# Mutating a minibinder against the ADP-ribose pyrophosphatase YjhB

The target was YjhB, a NUDIX-family ADP-ribose pyrophosphatase from Actinomycetes.

Target sequence: MPTPDFIRRLRAHIGQDLLWLIGVTAVVVDAERRVLLHRRADDGAWSTPGGIVEPGEQPAAALVREVEEETGVLVVCERIGGVSSEEPFTYANGDRVQFMDIAFRCRPVGGEARVDGDESLDVGWFPLDGLPPLSGTVLRRIRCAFAEGAAWFAAPDADPAPRAVPEAAPAPAPPVARPGGSGG

Starting binder sequence: MSEEEYEETKKTPEFEYYFSIVLKYYEQTGNKENAYEKAEILIFDADPEDRLAPEAALRYLKQLLAQ

Predicted starting complex, target first:
């Protein structure tokens, strides 16, 4: 996916210096309480769809646009689930960014999930008992979308959230004290 | 929940259902904090009167993984 024009223009002046951007992310929940996820082209990880707010654009408008572009699903925003900063990231080309993220709870109102082949390698609706591996940041966004009430925000002294990419880890040892296991 | 409620809840099929989900998620990801977040999602998804089982599953998972 091409870099937005406003970012290219900024980069002409600041090079690869840290650029602080506003991102929006959607937790889209259908009537069966499944969550819409897409598999990102840039890192192959499952995540909630979203993108960058462009100059002159309201955050909810950016979100609706990005979800449709990435997944084909038409949504309405119902509420803000939470706000956080993510830790800085350096793209492969050396450009440095840091996002402030606004996560929304959304519901689908039309369209059909489909792979766009550009920003998304795969798209699907996942029941909560069958979520694929997700980063802690994505899981927190989903939790905040299901926890009714005021938007969540990180404590003032918290570090920026980890990037919304699943951590790679070795398989854990089974817990020692699993109750009532079948003899195997 | 009280200790009595917790011990009784661990005997239910609903507890076994939720615990199996969050334990499997921990085994797939290698990340206990993420498995705890997954359990919290299941708690908030449940109707308030049905939350004992997923809450007990989270509590039991934390006890097992605290070692």
């Amino acid at each position: 996916m091409p870099t937005p024009d406003f970012i290219r223009r900024l980069r002409a002046h600041i090079g690869q210096d840290l650029l602080w951007l506003i991102g929006v992310t959607a937790v889209v929940v259908d009537a069966e309480r499944r969550v819409l996820l897409h598999r990102r082209a840039d890192d192959g990880a499952w995540s909630t769809p979203g993108g960058i707010v462009e100059p002159g654009e309201q955050p909810a408008a950016a979100l609706v646009r990005e979800v449709e572009e990435e997944t084909g699903v038409l949504v309405v925003c119902e509420r803000i689930g939470g706000v956080s900063s993510e830790e800085p990231f350096t793209y492969a080309n050396g450009d440095r960014v840091q996002f402030m993220d606004i996560a929304f709870r959304c519901r689908p109102v039309g369209g059909e999930a489909r792979v766009d082949g550009d920003e998304s390698l795969d798209v699907g609706w996942f029941p909560l008992d069958g979520l694929p591996p997700l980063s802690g940041t994505v899981l927190r966004r989903i939790r905040c979308a299901f926890a009714e009430g005021a938007a969540w925000f990180a404590a003032p002294d918290a570090d920026p959230a980890p990037r919304a990419v699943p951590e790679a880890a070795p398989a854990p040892a089974p817990p020692v004290a699993r109750p009532g296991g079948s003899g195997g | 929940m009280s200790e009595e409620e917790y011990e009784e809840t661990k005997k239910t099929p609903e507890f076994e259902y939720y615990f199996s989900i969050v334990l499997k998620y921990y085994e797939q990801t290698g990340n206990k904090e993420n498995a705890y977040e997954k359990a919290e999602i299941l708690i908030f998804d449940a109707d308030p009167e049905d939350r004992l089982a997923p809450e007990a599953a989270l509590r039991y998972l934390k006890q097992l993984l605290a070692q």

All structures and binding outcomes here were predicted by computation, and none was measured.

## Helix 3 and positions away from the target

The first mutant carried I41V. Its predicted interface was far worse than that of the starting design, which remained the incumbent, the best design so far. In helix 3 of the binder, Ile41 had nestled among the target's Leu128, Leu139, Ile142 and Arg143. With valine, the binder could not be placed reliably on the target. Valine is only one carbon smaller, which suggested that this largely hydrophobic patch needed to be filled closely.

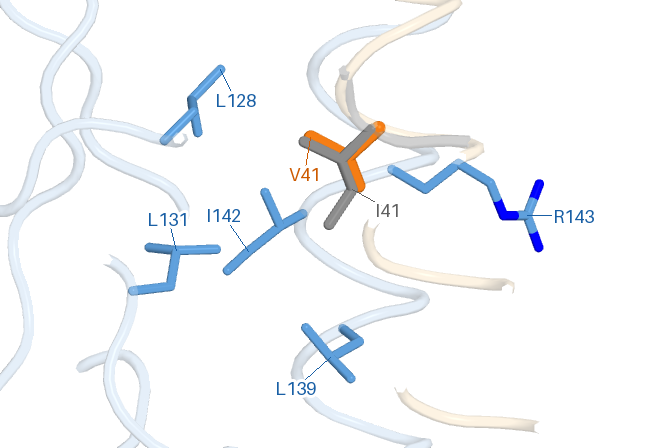
I41V overlaid on the earlier design's pose near target Leu128, Leu139, Ile142 and Arg143, with the old side chain gray, the new one orange and target residues blue. In every panel, a dashed line is a polar contact in that particular model; the description keeps to bonds found in a majority of the models.

The Y60N mutant was predicted to bind about as well as the incumbent and was not kept. Position 60 lay in the binder's helix 4, where neither tyrosine nor asparagine made lasting contact with the target, so removing the ring apparently cost the interface nothing.

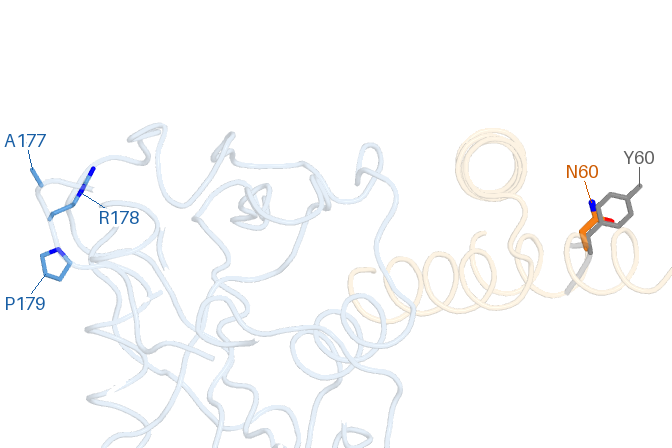
Y60N, shown with target Ala177, Arg178 and Pro179.

With E4K/E27K/N34H, the modelled complex held together about as tightly as the incumbent's. The charge reversals, in binder helices 1 and 2, lay outside the interface. In helix 3, Asn34 had hydrogen-bonded to the backbone of target Leu134 and rested against Leu139. Histidine did the same, while also touching target Ser135 and bonding to the backbone of Gly136. The extra contacts brought no net gain in this combination, and the mutations were dropped.

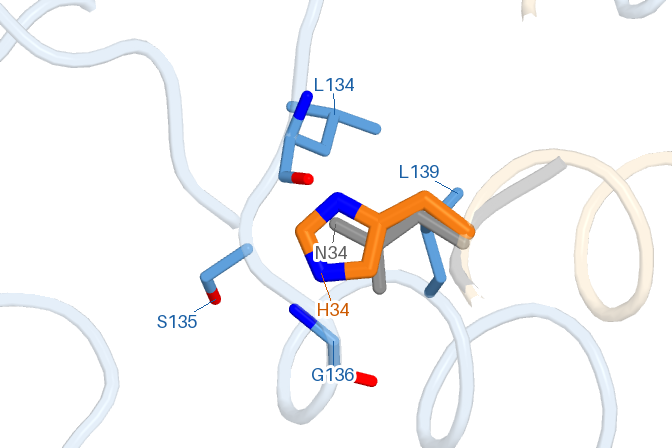
N34H beside target Leu134, Ser135, Gly136 and Leu139.

Owing to F44L, the predicted complex strengthened, and this mutant became the incumbent. Phe44, on binder helix 3, had lain against target Arg143, Phe146 and Ala147, and leucine met the same residues. The contacts therefore did not explain the gain, though a smaller aliphatic side chain may have settled more comfortably than a rigid ring.

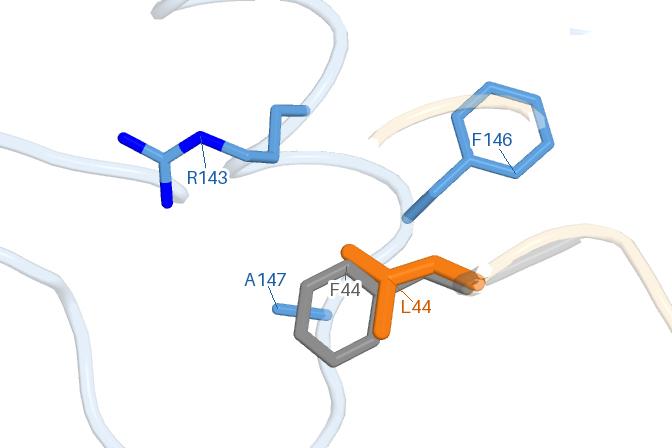
F44L beside target Arg143, Phe146 and Ala147.

When K38F was added, the computed affinity climbed, and the mutation was carried forward with F44L. The binder's Lys38 had hydrogen-bonded to the backbone of target Leu128 and leaned on Asp129 and Leu131. Phenylalanine gave up the bond but kept the packing. A nonpolar side chain may have suited the surroundings of target Leu131 better, since partly burying a charge carries a cost.

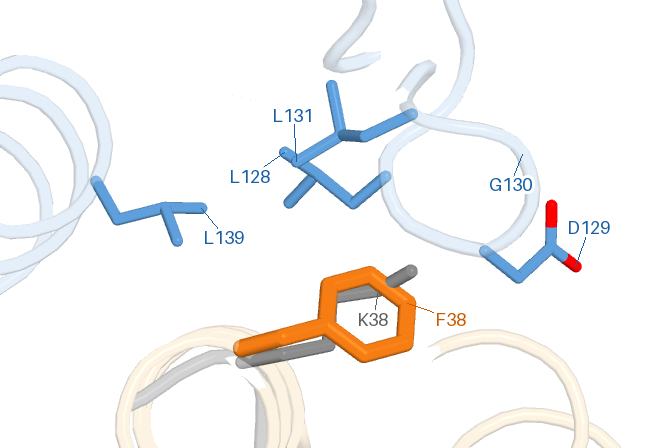
K38F with target Leu128, Asp129, Leu131 and Leu139.

## Helix 2 at the proline loop and helix 3 at target Arg143

For Y25I, the modelled interface was far worse than the incumbent's, and the mutation was discarded. Tyr25, on binder helix 2, had lain against target Pro132, Pro133 and Leu139 while hydrogen-bonding to the backbone of Pro132 and Leu134. The isoleucine mutant gave no trustworthy bound arrangement. A short, branched side chain probably could not reach across this loop as the ring had.

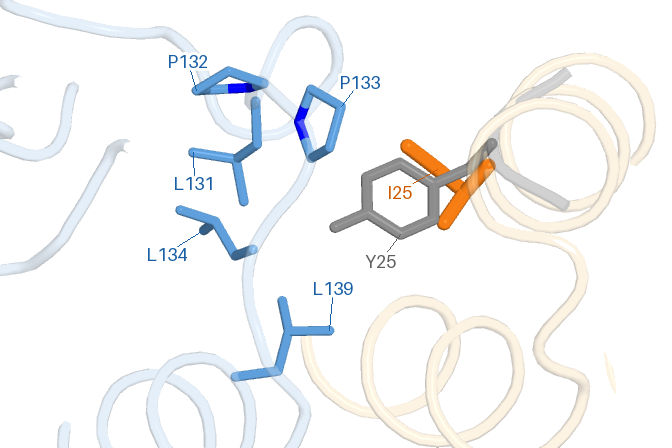
Y25I with the target loop from Leu131 to Leu134, and Leu139.

The Y25F/E37L/L42K mutant was expected to bind about as well as the incumbent and was not adopted. Lacking the hydroxyl, binder Phe25 lost the backbone bonds and touched only target Leu139. Binder Leu37 gave up glutamate's salt bridge to target Arg143 but lay against Gly136, Leu139 and Arg143. Binder Lys42 traded leucine's packing for a salt bridge to target Asp129.

Among the shifts nearby, binder Glu40 paired with target Arg143 and binder Gln28 reached target Pro133. Gains may have offset losses, so Y25F could not be called neutral alone, but an aromatic ring at position 25 was tolerated in this company.

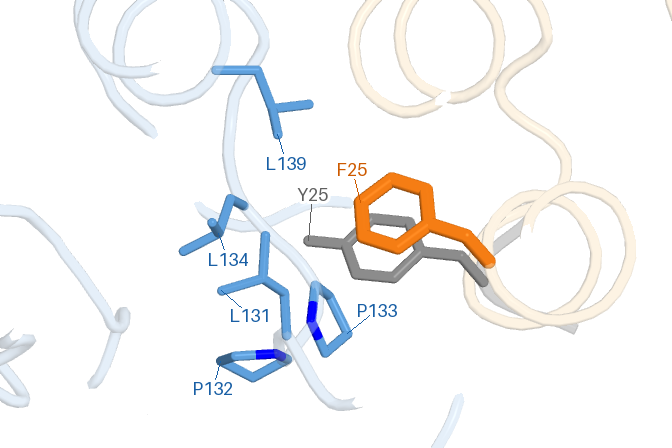
Y25F with target Pro132, Pro133, Leu134 and Leu139.

The complex with the E37M/F38L/E40D mutant was predicted to be tighter than the incumbent's. All three mutations lay on binder helix 3. Met37 kept glutamate's packing against target Leu139, Arg140 and Arg143 without its salt bridge, while the binder's new Asp40 formed one with Arg143. Binder Leu38 only grazed target Leu128 and Leu131. Elsewhere, binder Tyr25 gained contact with target Leu131, and binder Leu42 left target Asp129.

One reading was that the helix now offered a nonpolar side chain to Leu139 while still answering the arginine's charge from the next turn. No mutation could be credited separately, and all three joined F44L in the new incumbent, with Leu38 replacing the earlier phenylalanine.

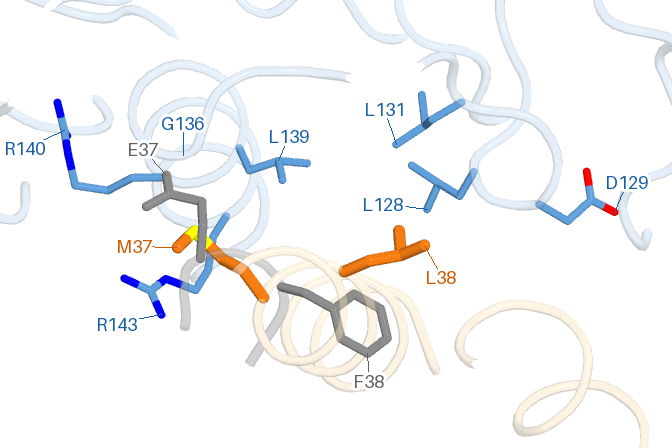
E37M and F38L with target Leu128, Leu131, Leu139, Arg140 and Arg143.

Under I21D/N34E/D40Y, the modelled complex weakened greatly, and the incumbent stood. Binder Ile21 had touched target Asp129, binder Asn34 had bonded to the backbone of target Leu134, and binder Asp40 had paired with target Arg143. The mutant had no dependable placement from which to read new contacts. An acid next to Asp129, another facing the loop backbone and the loss of the salt bridge were all plausible causes, but they could not be separated.

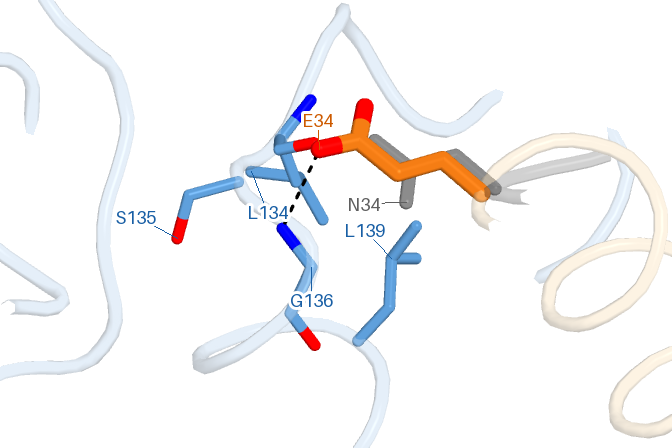
N34E with target Leu134, Ser135, Gly136 and Leu139.

## A binder loop and the face of helix 2

Where D50N was made, predicted affinity was preserved, and the incumbent was unchanged. Neither aspartate nor asparagine in this binder loop engaged the target consistently, so the charge there seemed to matter little.

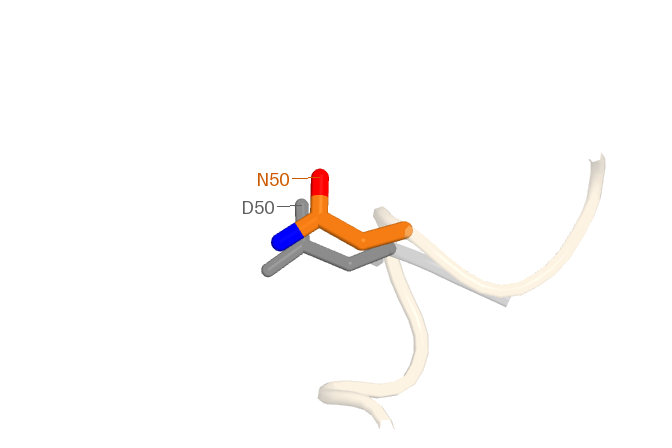
D50N, with no target residue near enough to be drawn.

The computed interface for Y25V was worse than the incumbent's, and the mutant was set aside. Binder Tyr25 had spanned target Leu131, Pro132, Pro133 and Leu139 and bonded to the loop backbone, whereas valine held no stable contact. Binder Thr29 also lost target Pro133. New packing between binder Tyr17 and target Asp129 evidently did not compensate.

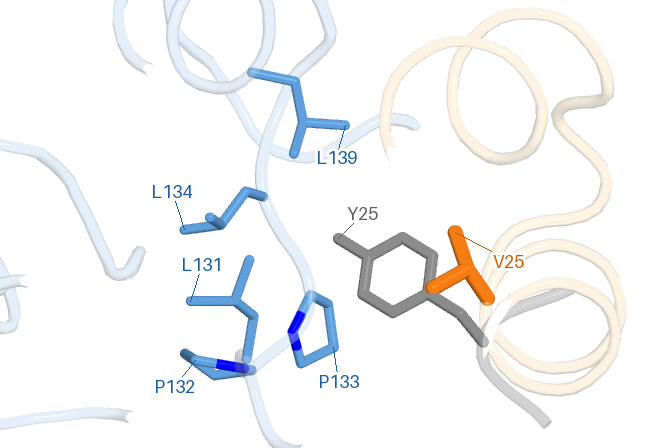
Y25V with target Leu131, Pro132, Pro133, Leu134 and Leu139.

The Y25E mutant was predicted to bind worse than the incumbent and was not kept. Like valine, glutamate failed to engage the target, and the same shifts followed at binder Thr29 and Tyr17. A carboxylate has neither a broad nonpolar face nor a hydrogen to donate to backbone carbonyls. Taken together, the substitutions at position 25 pointed to a need for an aromatic ring, with the value of the hydroxyl less certain.

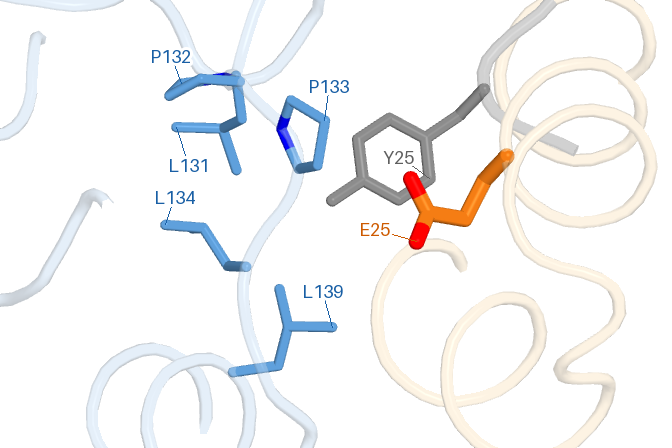
Y25E with target Leu139 and the loop from Leu131 to Leu134.

## Helix 3 between target Arg143 and Arg33

The T29F/M37D/D40Q mutant formed a complex predicted to be far less tight than the incumbent's, and it was rejected. On binder helix 2, Phe29 extended threonine's contact with target Pro133 to Pro132. Binder Asp37 made a salt bridge to target Arg143 but lost methionine's packing along Leu139, Arg140 and Arg143. Binder Gln40 still touched that arginine, with a hydrogen bond in place of the salt bridge. Lost packing at position 37 was a reasonable suspect, although the other mutations could have contributed.

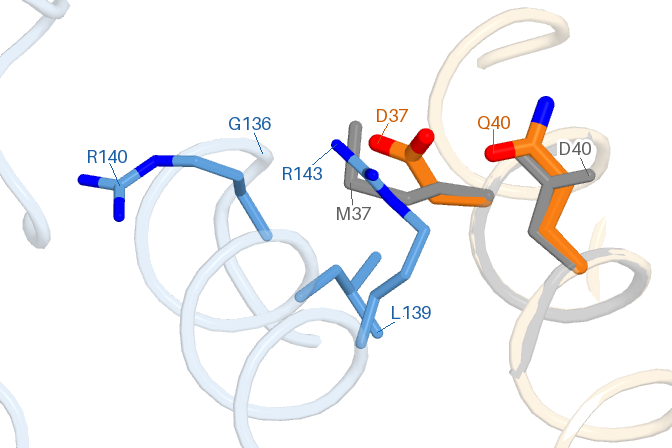
M37D and D40Q with target Gly136, Leu139, Arg140 and Arg143.

As a result of D45L, the predicted complex weakened sharply, so aspartate stayed. Binder Asp45 had formed a salt bridge with target Arg33 while lying against Leu128 and Phe146. Leucine touched the same residues, and its backbone hydrogen-bonded to Arg33, but the charge pair was gone. Packing also lapsed between binder Tyr25 and target Pro132, binder Asp40 and target Arg143, and binder Leu44 and target Phe146. The salt bridge may thus have helped seat the whole binder.

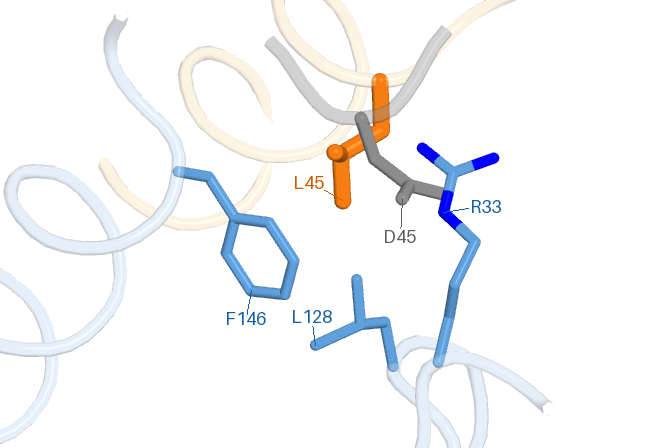
D45L beside target Arg33, Leu128 and Phe146.

With D45E, the expected affinity held about level, and the incumbent was retained. Glutamate preserved both the salt bridge to target Arg33 and the packing against Leu128 and Phe146. Set beside the leucine mutant, this suggested that negative charge mattered more than side-chain length at binder position 45.

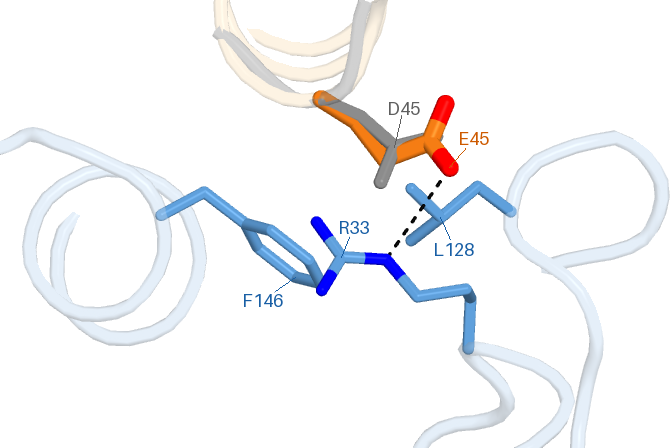
D45E beside target Arg33, Leu128 and Phe146.

For Y17R/I41F/D45E, the predicted interface was far poorer than the incumbent's, and none of the mutations was kept. On binder helix 2, Arg17 replaced tyrosine's hydrogen bond to target Asp129 with a salt bridge, and binder Glu45 still paired with target Arg33. Binder Phe41 kept target Ile142, Arg143 and Phe146 but lost Leu128, while binder Tyr25 came away from target Leu131 and Pro132.

Because D45E alone had been tolerated, suspicion fell on the other two mutations. A bulky ring at position 41 may have propped the binder away from the loop, but an effect of Y17R could not be excluded.

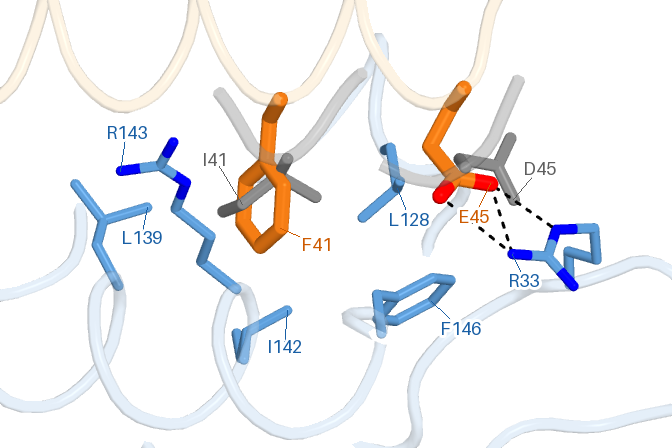
I41F and D45E with target Arg33, Leu128, Ile142, Arg143 and Phe146.

## Around target Gly136 and Leu139

The M37Q mutant was modelled as binding about as well as the incumbent, and methionine was retained. Glutamine still lay along target Leu139 and Arg140, and it added hydrogen bonds to Arg143 and to the backbone of Gly136 and Arg140. Binder Asp40, however, lost its salt bridge to Arg143. These changes may have cancelled, and a long, neutral polar side chain appeared acceptable at position 37.

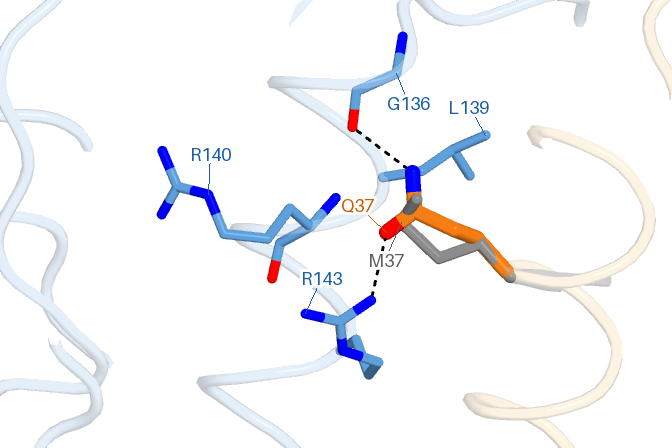
M37Q with target Gly136, Leu139, Arg140 and Arg143.

When N34L was made, computed affinity was essentially unchanged, and the mutation was not taken up. Leucine lost asparagine's hydrogen bond to the backbone of target Leu134 but stayed against Leu139, while binder Met37 shifted from target Arg143 to Gly136. That hydrogen bond therefore seemed dispensable, at least when a nonpolar side chain took its place.

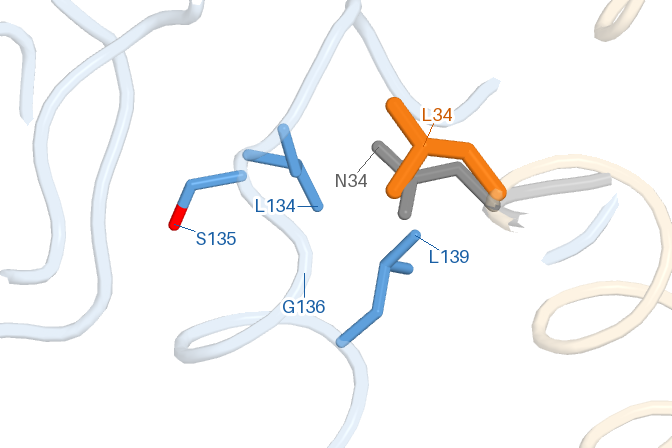
N34L beside target Leu134, Ser135, Gly136 and Leu139.

## The whole interface

The best design overall carried E37M/K38L/E40D/F44L relative to the start. It was predicted to bind far better than the starting design, and its interface was modelled with confidence.

Final binder sequence: MSEEEYEETKKTPEFEYYFSIVLKYYEQTGNKENAYMLADILILDADPEDRLAPEAALRYLKQLLAQ

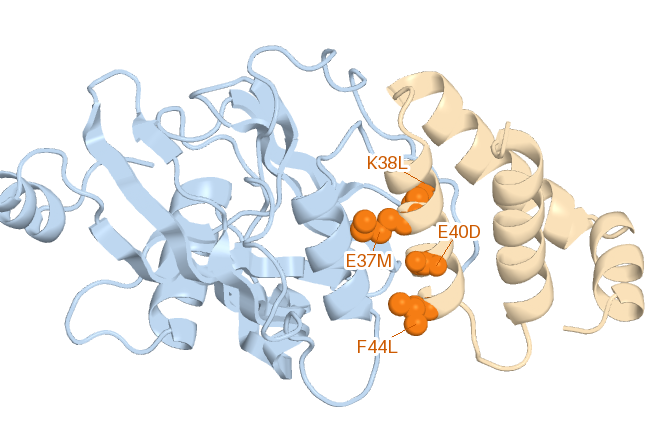
The final complex, with the target pale blue, the binder pale orange and the side chains that differ from the start as orange spheres.

The predictions favored a binder that laid helix 3 across the target's hydrophobic patch of Leu128, Leu139, Ile142 and Phe146, with helix 2 against the proline loop. Three binder positions appeared to carry the interface. Position 41 was best served by isoleucine in the patch. Position 25 called for an aromatic ring, with tyrosine also bonding to the loop backbone. Position 45 needed an acid, either aspartate or glutamate, opposite target Arg33.

Around these, the predictions preferred leucine to phenylalanine at binder position 44 and a nonpolar residue to lysine at 38. They also favored a long, uncharged side chain such as methionine or glutamine at 37, in combination with aspartate at 40 near target Arg143. Binder position 34 accepted leucine or, alongside other mutations, histidine, and the changes tried away from the interface made little difference.

The changes to avoid were valine at 41, isoleucine, valine or glutamate at 25, and a hydrophobic replacement for the acid at 45. Phenylalanine at 41, aspartate at 37 and acids at 21 or 34 were also suspect, though they were seen only in combinations. Across these models, a new hydrogen bond or salt bridge was no assurance of better binding, particularly when close packing was lost with it.